Student: The target is a YlxM family DNA-binding protein from Galactobacillus timonensis, and the chain shown may be only one of its domains. The starting binder is an antibody Fv, a heavy-chain and a light-chain variable domain.
Target: MMLDKITANALLDYYGNLLTERQRTLCRYYFEEDLSYQEIAENEGISRTAVYDTISVSRTQLENYESVLHLYGNAQRRNALYEALDNATTDPAVKNIVNQLRKIETEGE
Starting design: VH: EVQLVQSGAEVKKPGESLNISCKASGYSFTSYRMAWVRQLPGKGLEWMGIINPADSRIRYSPSFQGQVTISADKSISTAYLQWRSLKASDSAVYYCARGSHGTARLDLWGRGTLVTVSS VL: QSVLTQPPSVSGAPGQRVTISCAGSSSSNIGKGRVYWYQQLPGTAPKLLIYGNDKRPSGVPDRFSGSKSGTSASLAITGLQAEDEADYYCQSRDLKLGATIVFGTGTKVTVL
What does the binding site look like?

Tutor: It is mostly helical, with a loop at Asp34 to Ser36, and it is rich in acid: Asp13, Glu32, Glu33, Asp34 and Glu39 all belong to the target. Among them lie target aromatics such as Tyr14, Tyr29 and Tyr72. The starting antibody meets the acids with arginines: heavy-chain Arg33, Arg57 and Arg59, and light-chain Arg34 and Arg93. Residues are numbered sequentially along each chain, not by an antibody scheme. Structures and binding effects alike are computed by a structure prediction model, not measured.

Student: Take the first design, with two heavy-chain mutations: Ser31Lys in CDR-H1 and Ala104Gly in CDR-H3. How does it fare?

Tutor: It is predicted to be neutral, so the starting design remains the incumbent. Heavy-chain Ser31 only grazes the target's Ile6, and Ala104 only grazes its Glu33. Lys31 and Gly104 make no lasting contact, and heavy-chain His101 loses its packing on target Asp34. Probably little changes because little was there to lose.

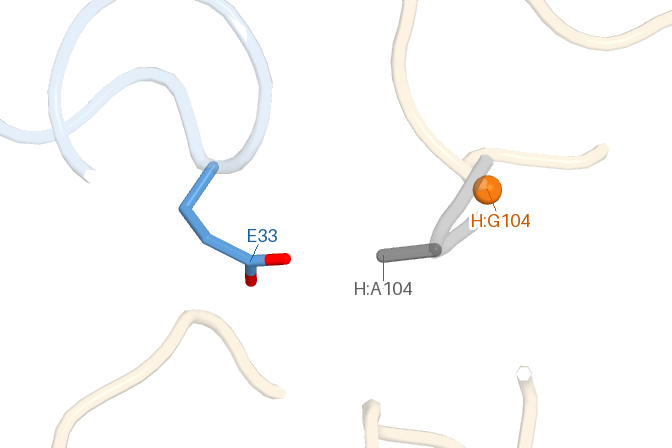
Close-up of heavy-chain Ala104Gly, with the old side chain in gray, the new one in orange and the target's Glu33 in blue. Each close-up shows one of several predicted models, with close polar atoms joined by dashes; a bond that most other predictions lack is treated as absent in the text.

Student: The next design pairs heavy-chain Gly102Thr, in CDR-H3, with light-chain Leu95Ile, in CDR-L3. What happens?

Tutor: This one is a far better predicted binder and becomes the incumbent. Heavy-chain Gly102 has only slight contact with the target's Asn9 and Glu32, whereas Thr102 packs against target Lys5, Ile6 and Asn9. Light-chain Leu95 sits on target Tyr29 and Glu33; Ile95 keeps both, adds Thr25 and Arg28, and its backbone hydrogen-bonds to Arg28. A plausible reason is the larger contact surface, but the two mutations came together, so neither can claim the gain.

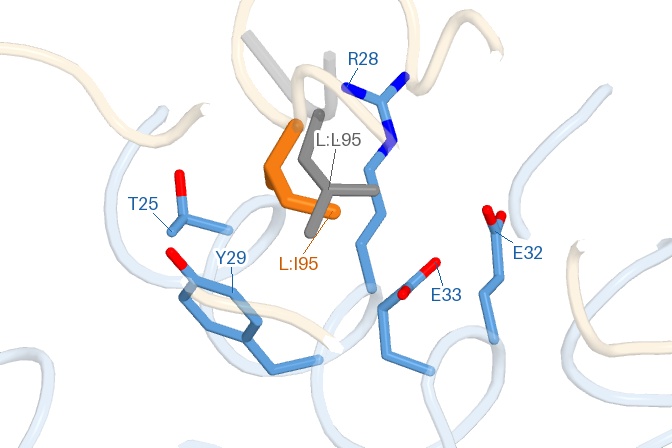
Close-up of light-chain Leu95Ile with the target's Thr25, Arg28, Tyr29, Glu32 and Glu33.

Student: Now a single mutation, heavy-chain Arg57Lys in CDR-H2. The positive charge stays. Does the binding?

Tutor: Not entirely: it is a poorer predicted binder, and the incumbent stands. Arg57 packs on the target's Ala10, Asp13 and Tyr14 and forms a salt bridge with Asp13. Lys57 still packs on Asp13 and Tyr14, but its salt bridge goes to target Glu109 instead. The inference is that charge alone is not enough here, and that arginine's pairing with Asp13 is worth keeping.

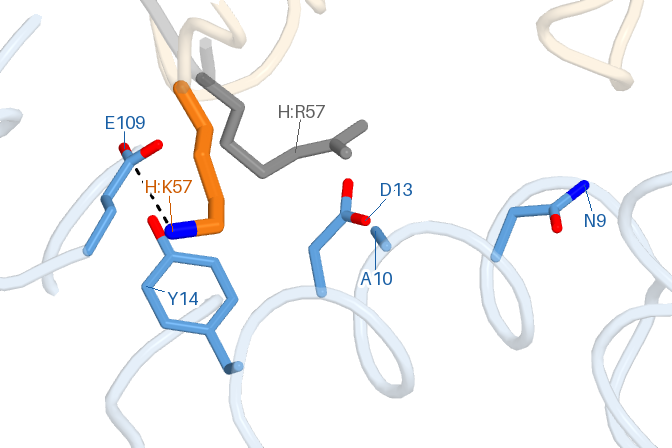
Close-up of heavy-chain Arg57Lys with the target's Asn9, Ala10, Asp13, Tyr14 and Glu109.

Student: What about light-chain Gly98Leu, in CDR-L3, on its own?

Tutor: It is predicted to be deleterious, and the incumbent is kept. Gly98 lies at the edge of the interface, just touching the target's Arg28, and Leu98 finds no lasting contact at all. So the larger side chain buys nothing. The contacts do not show why it costs something, though crowding in the loop is possible.

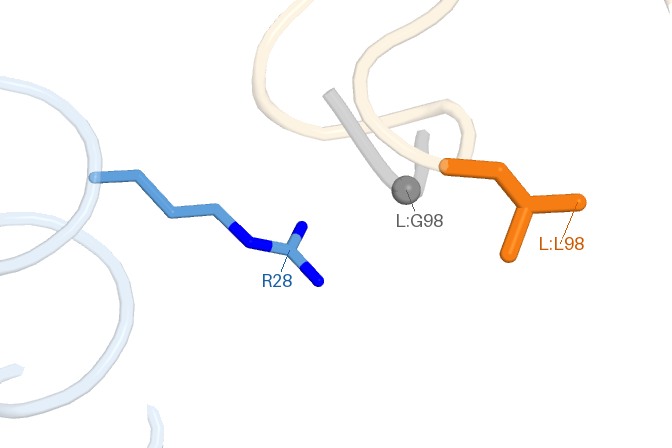
Close-up of light-chain Gly98Leu beside the target's Arg28.

Student: Then comes a triple: heavy-chain Arg59Leu in CDR-H2, light-chain Gly33Ala in CDR-L1 and light-chain Ala99Val in CDR-L3.

Tutor: That design is predicted to be strongly deleterious and is dropped. In the incumbent, heavy-chain Arg59 forms a salt bridge with target Asp13, light-chain Gly33 lightly touches target Tyr29, Glu33 and Leu35, and Ala99 packs on target Arg28. The variant's placement is too uncertain to read new contacts from. Leucine cannot pair with an acid, which may contribute, but the three mutations cannot be separated.

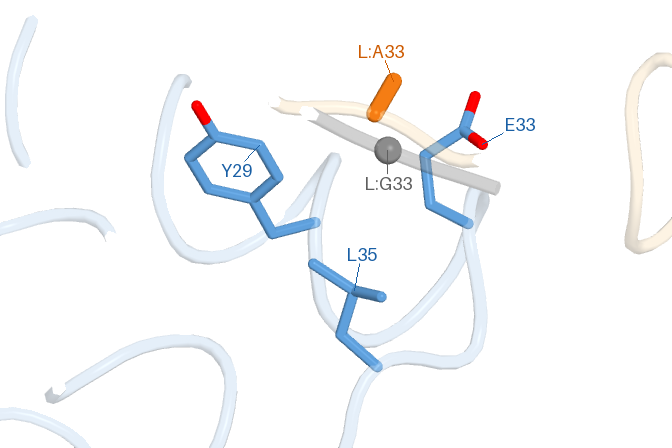
Close-up of light-chain Gly33Ala with the target's Tyr29, Glu33 and Leu35.

Student: Another triple: heavy-chain Thr102Gly, light-chain Arg34Trp in CDR-L1 and light-chain Ile95Phe. The first takes position 102 back to its original glycine. What is the verdict?

Tutor: It is a far poorer predicted binder, so the incumbent holds. Gly102 gives up the packing on target Lys5, Ile6 and Asn9. Light-chain Arg34 had a salt bridge with target Glu39 and hydrogen bonds at Glu33 and Asp34; Trp34 only packs, on target Tyr29, Glu33, Leu35 and Asn43. Phe95 keeps just Arg28 of the four target residues Ile95 touched. The whole binder also shifts, so the blame is shared, though losing a positive charge beside so many acids probably hurts.

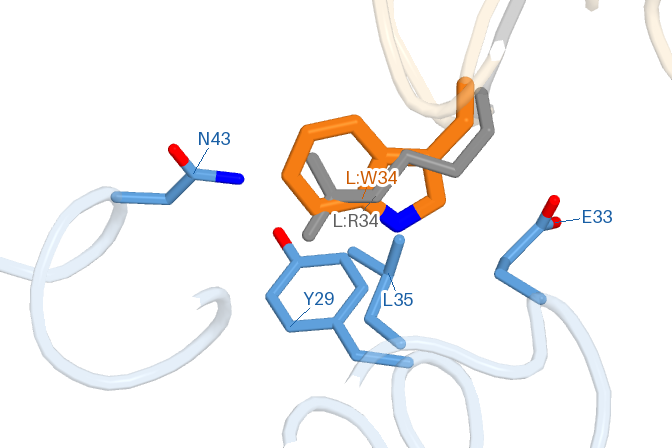
Close-up of light-chain Arg34Trp, the old binder laid onto the new pose, with the target's Tyr29, Glu33, Leu35 and Asn43.

Student: Position 104 returns next, with heavy-chain Ala104Ser alone. That adds only a hydroxyl.

Tutor: Small as it is, the mutation is predicted to be beneficial, and it is carried forward in a new incumbent. Ala104 has no lasting contact with the target; Ser104 just reaches Glu33. That slight touch hardly accounts for the gain, but a polar group next to a charged acid is a reasonable fit.

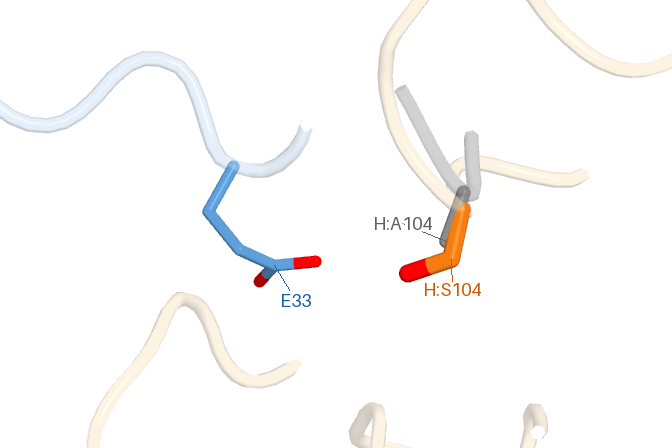
Close-up of heavy-chain Ala104Ser beside the target's Glu33.

Student: Three light-chain mutations follow: Asn29Ala and Gly33Asp in CDR-L1, and Gly98His in CDR-L3. What do they do?

Tutor: Together they are predicted to be severely deleterious, and the incumbent is unchanged. All three original residues are peripheral: Asn29 brushes target Thr25 and Tyr29, Gly33 brushes Tyr29, Glu33 and Leu35, and Gly98 brushes Arg28. The variant's pose is too unsure to compare. Asp33 would bring a negative charge near target Glu33, a likely source of repulsion, but no single mutation is isolated.

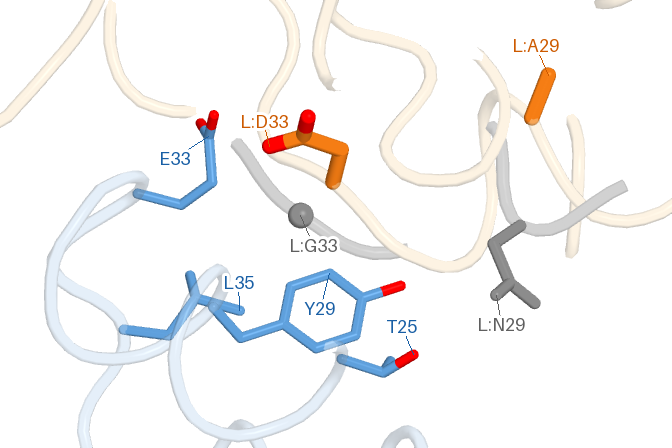
Close-up of light-chain Gly33Asp and Asn29Ala with the target's Thr25, Tyr29, Glu33 and Leu35.

Student: Next, heavy-chain Thr103Ser in CDR-H3 joins light-chain Arg93Tyr and Lys96Arg in CDR-L3. Arg93 pairs with acids at the start, so how does this design do?

Tutor: It is a better predicted binder and becomes the incumbent, even though the salt bridges from Arg93 to target Glu32 and Glu33 disappear. Tyr93 packs on both acids and hydrogen-bonds to Glu32. Heavy-chain Ser103 packs on target Glu33, where Thr103 had only loose contact, and the neighboring Ser104 now hydrogen-bonds to Glu33 through both backbone and side chain. Light-chain Arg96 hydrogen-bonds to target Arg28 through its backbone. These new contacts may together outweigh the lost charge pairs; which mutation matters most is unknown.

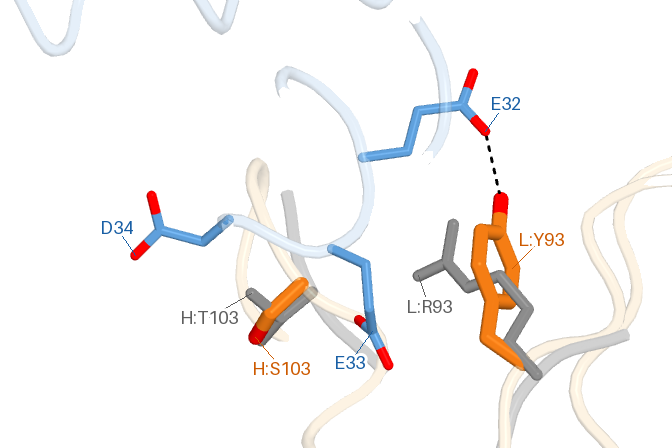
Close-up of light-chain Arg93Tyr and heavy-chain Thr103Ser with the target's Glu32, Glu33 and Asp34.

Student: Now heavy-chain Ile58Gln and Arg59Ile, side by side in CDR-H2, plus light-chain Arg96Gly.

Tutor: The prediction is strongly deleterious, and the incumbent stays. Heavy-chain Ile58 packs on target Thr106, Arg59 forms salt bridges with target Asp13 and Glu32, and light-chain Arg96 supplies its backbone hydrogen bond to Arg28. No trustworthy arrangement emerges for the variant. Uncharged Ile59 cannot replace those salt bridges, a likely part of the loss, but only a part that can be guessed.

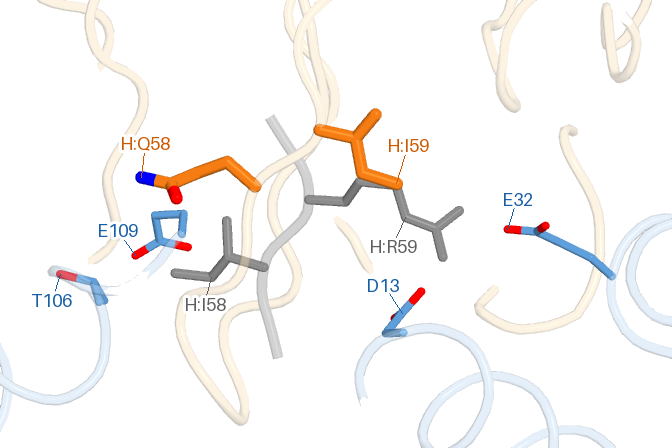
Close-up of heavy-chain Ile58Gln and Arg59Ile with the target's Asp13, Glu32, Thr106 and Glu109.

Student: What if the incumbent takes heavy-chain Thr102Ser and Ser104Asn, with light-chain Gly98Asp?

Tutor: It becomes a far poorer predicted binder, so none of these is kept. Thr102 packs on target Lys5 and shares backbone hydrogen bonds with Glu33 and Asp34, while Ser104 holds Glu33 with backbone and side chain. Gly98 barely meets Arg28. The new placement is unreliable, so the contacts cannot say which of the three does the damage, or how.

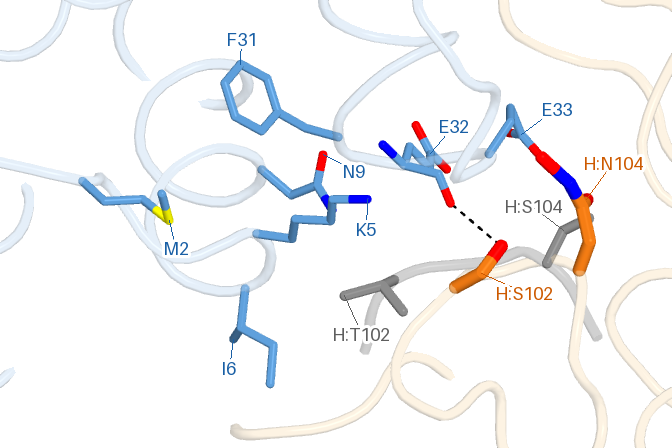
Close-up of heavy-chain Thr102Ser and Ser104Asn with the target's Met2, Lys5, Ile6, Asn9, Phe31, Glu32 and Glu33.

Student: Next is heavy-chain Ser104Gly with light-chain Tyr36Phe, in CDR-L1. Each removes a hydroxyl.

Tutor: The pair is predicted to be highly deleterious, and the incumbent survives. Ser104 and Tyr36 both hydrogen-bond to target Glu33, and Tyr36 packs on it too. Gly104 and Phe36 keep no lasting contact with the target. Heavy-chain Ser103 also loses its packing on Glu33, and light-chain Tyr93 its hydrogen bond to Glu32. The likely reason is that Glu33 is left without polar partners, though the two mutations' shares are unknown.

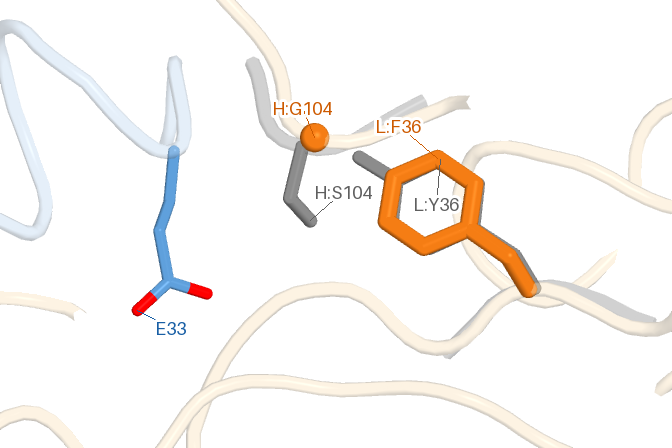
Close-up of heavy-chain Ser104Gly and light-chain Tyr36Phe with the target's Glu33.

Student: And heavy-chain Ile58Met with Ser104Asn? Both new side chains keep the broad character of the old ones.

Tutor: Even so, the design is predicted to be far worse, and it is set aside. Met58 only skims target Thr106 and Glu109, where Ile58 packs firmly on Thr106. Asn104 keeps a side-chain hydrogen bond to target Glu33 but loses the backbone one, and Ser103 no longer packs there. Asparagine's greater size may disturb this tight spot, but Met58 could be equally responsible.

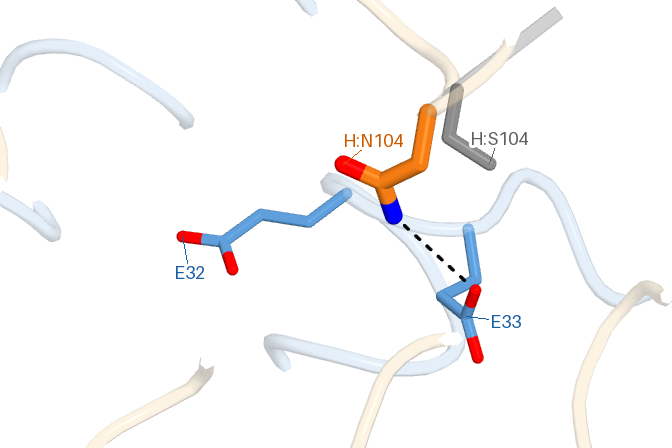
Close-up of heavy-chain Ser104Asn with the target's Glu32 and Glu33.

Student: Position 58 is changed again, as heavy-chain Ile58Pro, this time with light-chain Arg34Ser.

Tutor: Again the prediction is strongly deleterious, and the incumbent remains. At stake are Ile58's packing on target Thr106 and Arg34's salt bridge with Glu39, its hydrogen bond to the backbone of Asp34, and its packing on Glu33 and Leu35. The variant has no dependable pose. Serine is short and uncharged, so it could not restore the salt bridge, but Pro58 may also be at fault.

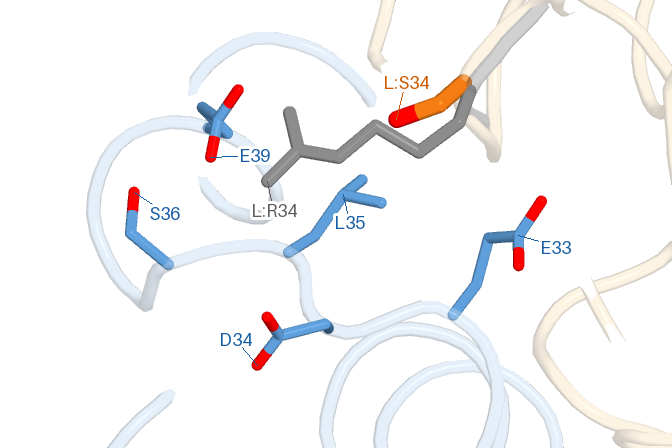
Close-up of light-chain Arg34Ser, laid onto the earlier design's pose, with the target's Glu33, Asp34, Leu35, Ser36 and Glu39.

Student: Consider two light-chain mutations in CDR-L1, Lys32Ser and Arg34His. Can polar residues do the job there?

Tutor: Apparently not: this is a far poorer predicted binder, and the incumbent holds. Lys32 packs on target Tyr29, hydrogen-bonds to Asn43 through its backbone and forms a salt bridge with Glu44. Ser32 keeps the first two and adds a hydrogen bond to Tyr29, but the salt bridge goes. His34 still hydrogen-bonds to target Glu39 and to the backbone of Glu33, without Arg34's salt bridge. Hydrogen bonds seem a weak substitute for full positive charge here.

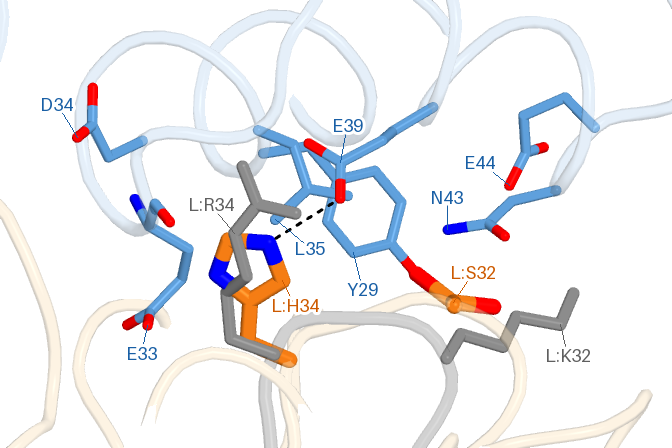
Close-up of light-chain Arg34His and Lys32Ser with the target's Tyr29, Glu33, Asp34, Leu35, Glu39, Asn43 and Glu44.

Student: Then light-chain Lys32Glu alone, which reverses the charge?

Tutor: It is predicted to be markedly deleterious and is not adopted. Glu32 still packs on target Tyr29 and keeps the backbone hydrogen bond to Asn43, but the salt bridge with target Glu44 is gone, as is heavy-chain Ser103's packing on Glu33. Two like charges now face each other, which probably explains much of the loss. Here the mutation stands alone, so the effect belongs to position 32.

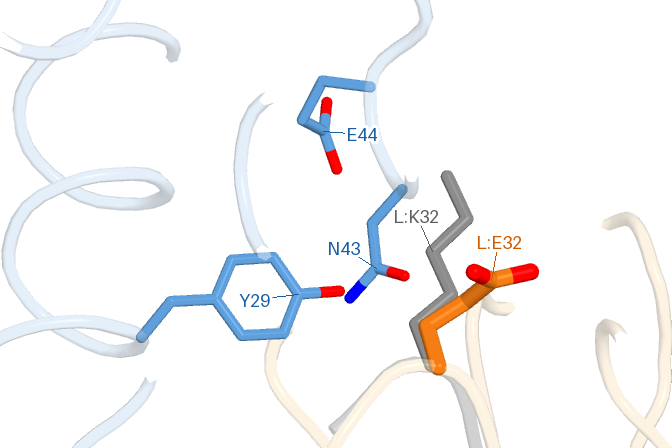
Close-up of light-chain Lys32Glu with the target's Tyr29, Asn43 and Glu44.

Student: And heavy-chain Asp55Tyr, in CDR-H2, with light-chain Gly33Val, in CDR-L1?

Tutor: That design is predicted to be deleterious, though less severely than many, and the incumbent stays. Asp55 hydrogen-bonds to target Tyr72 and, through its backbone, to Asn79. Tyr55 packs on target Ala10, Asp13 and Tyr72 and hydrogen-bonds to Asp13, while Val33 gains packing on Tyr29. Yet neighboring heavy-chain Arg57 loses its salt bridge with Asp13. Tyr55 may be competing for that acid, but Val33's share is unresolved.

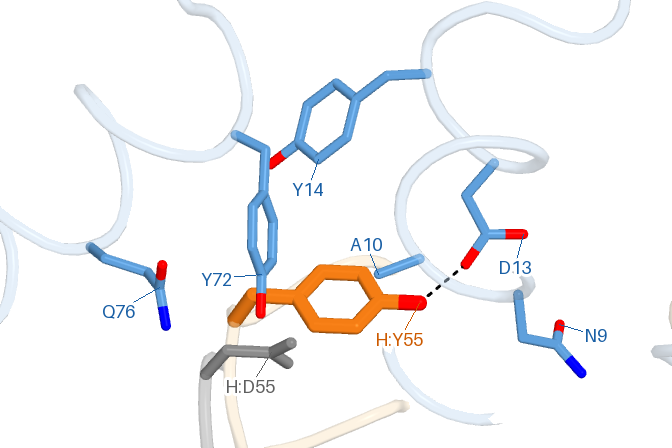
Close-up of heavy-chain Asp55Tyr with the target's Asn9, Ala10, Asp13, Tyr14, Tyr72 and Gln76.

Student: So which design comes out on top?

Tutor: The incumbent formed by heavy-chain Thr103Ser with light-chain Arg93Tyr and Lys96Arg, which also carries heavy-chain Gly102Thr and Ala104Ser and light-chain Leu95Ile. It is a far better predicted binder than the start, with a well-defined modelled interface. Whether it truly binds is unknown.
Final design: VH: EVQLVQSGAEVKKPGESLNISCKASGYSFTSYRMAWVRQLPGKGLEWMGIINPADSRIRYSPSFQGQVTISADKSISTAYLQWRSLKASDSAVYYCARGSHTSSRLDLWGRGTLVTVSS VL: QSVLTQPPSVSGAPGQRVTISCAGSSSSNIGKGRVYWYQQLPGTAPKLLIYGNDKRPSGVPDRFSGSKSGTSASLAITGLQAEDEADYYCQSYDIRLGATIVFGTGTKVTVL

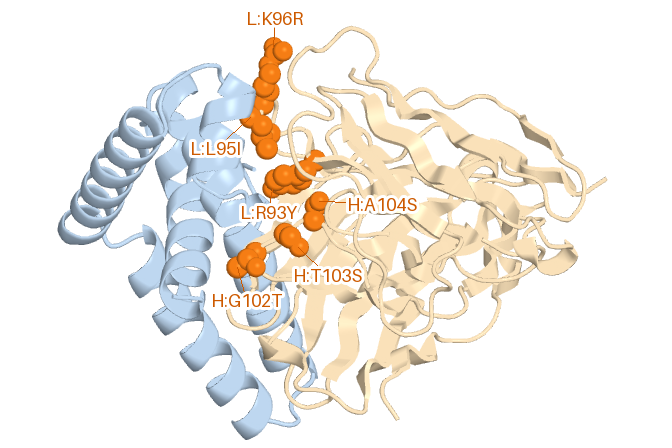
The whole final complex, target in pale blue and binder in pale orange, with side chains that differ from the start as orange spheres.

Student: What, then, does this target want from a binder?

Tutor: The predictions favor positive charge placed precisely against its acids. Heavy-chain Arg57 should stay arginine to pair with target Asp13; even lysine is poorer. Heavy-chain Arg59, facing Asp13 and Glu32, and light-chain Arg34, facing Glu39, also look important, though their replacements were always tested in company. Light-chain position 32 wants lysine near Glu44, and clearly not glutamate.

Target Glu33 favors small and polar partners: serine at heavy-chain 104, where it beats alanine on its own, and tyrosine at light-chain 36. Serine at heavy-chain 103 and tyrosine at light-chain 93 suit the same acidic patch, although they arrived together. Packing matters as well: isoleucine at heavy-chain 58 on Thr106, threonine at heavy-chain 102 on Lys5, and isoleucine at light-chain 95 around Arg28 and Tyr29. The evidence for those three comes only from combined mutations.

What to avoid is negative charge facing the acids, neutral stand-ins for the paired arginines, and bulk at light-chain Gly98, where leucine alone is harmful. Light-chain Gly33 is probably best left alone too, since every design that changes it is predicted to lose, though never by that mutation alone.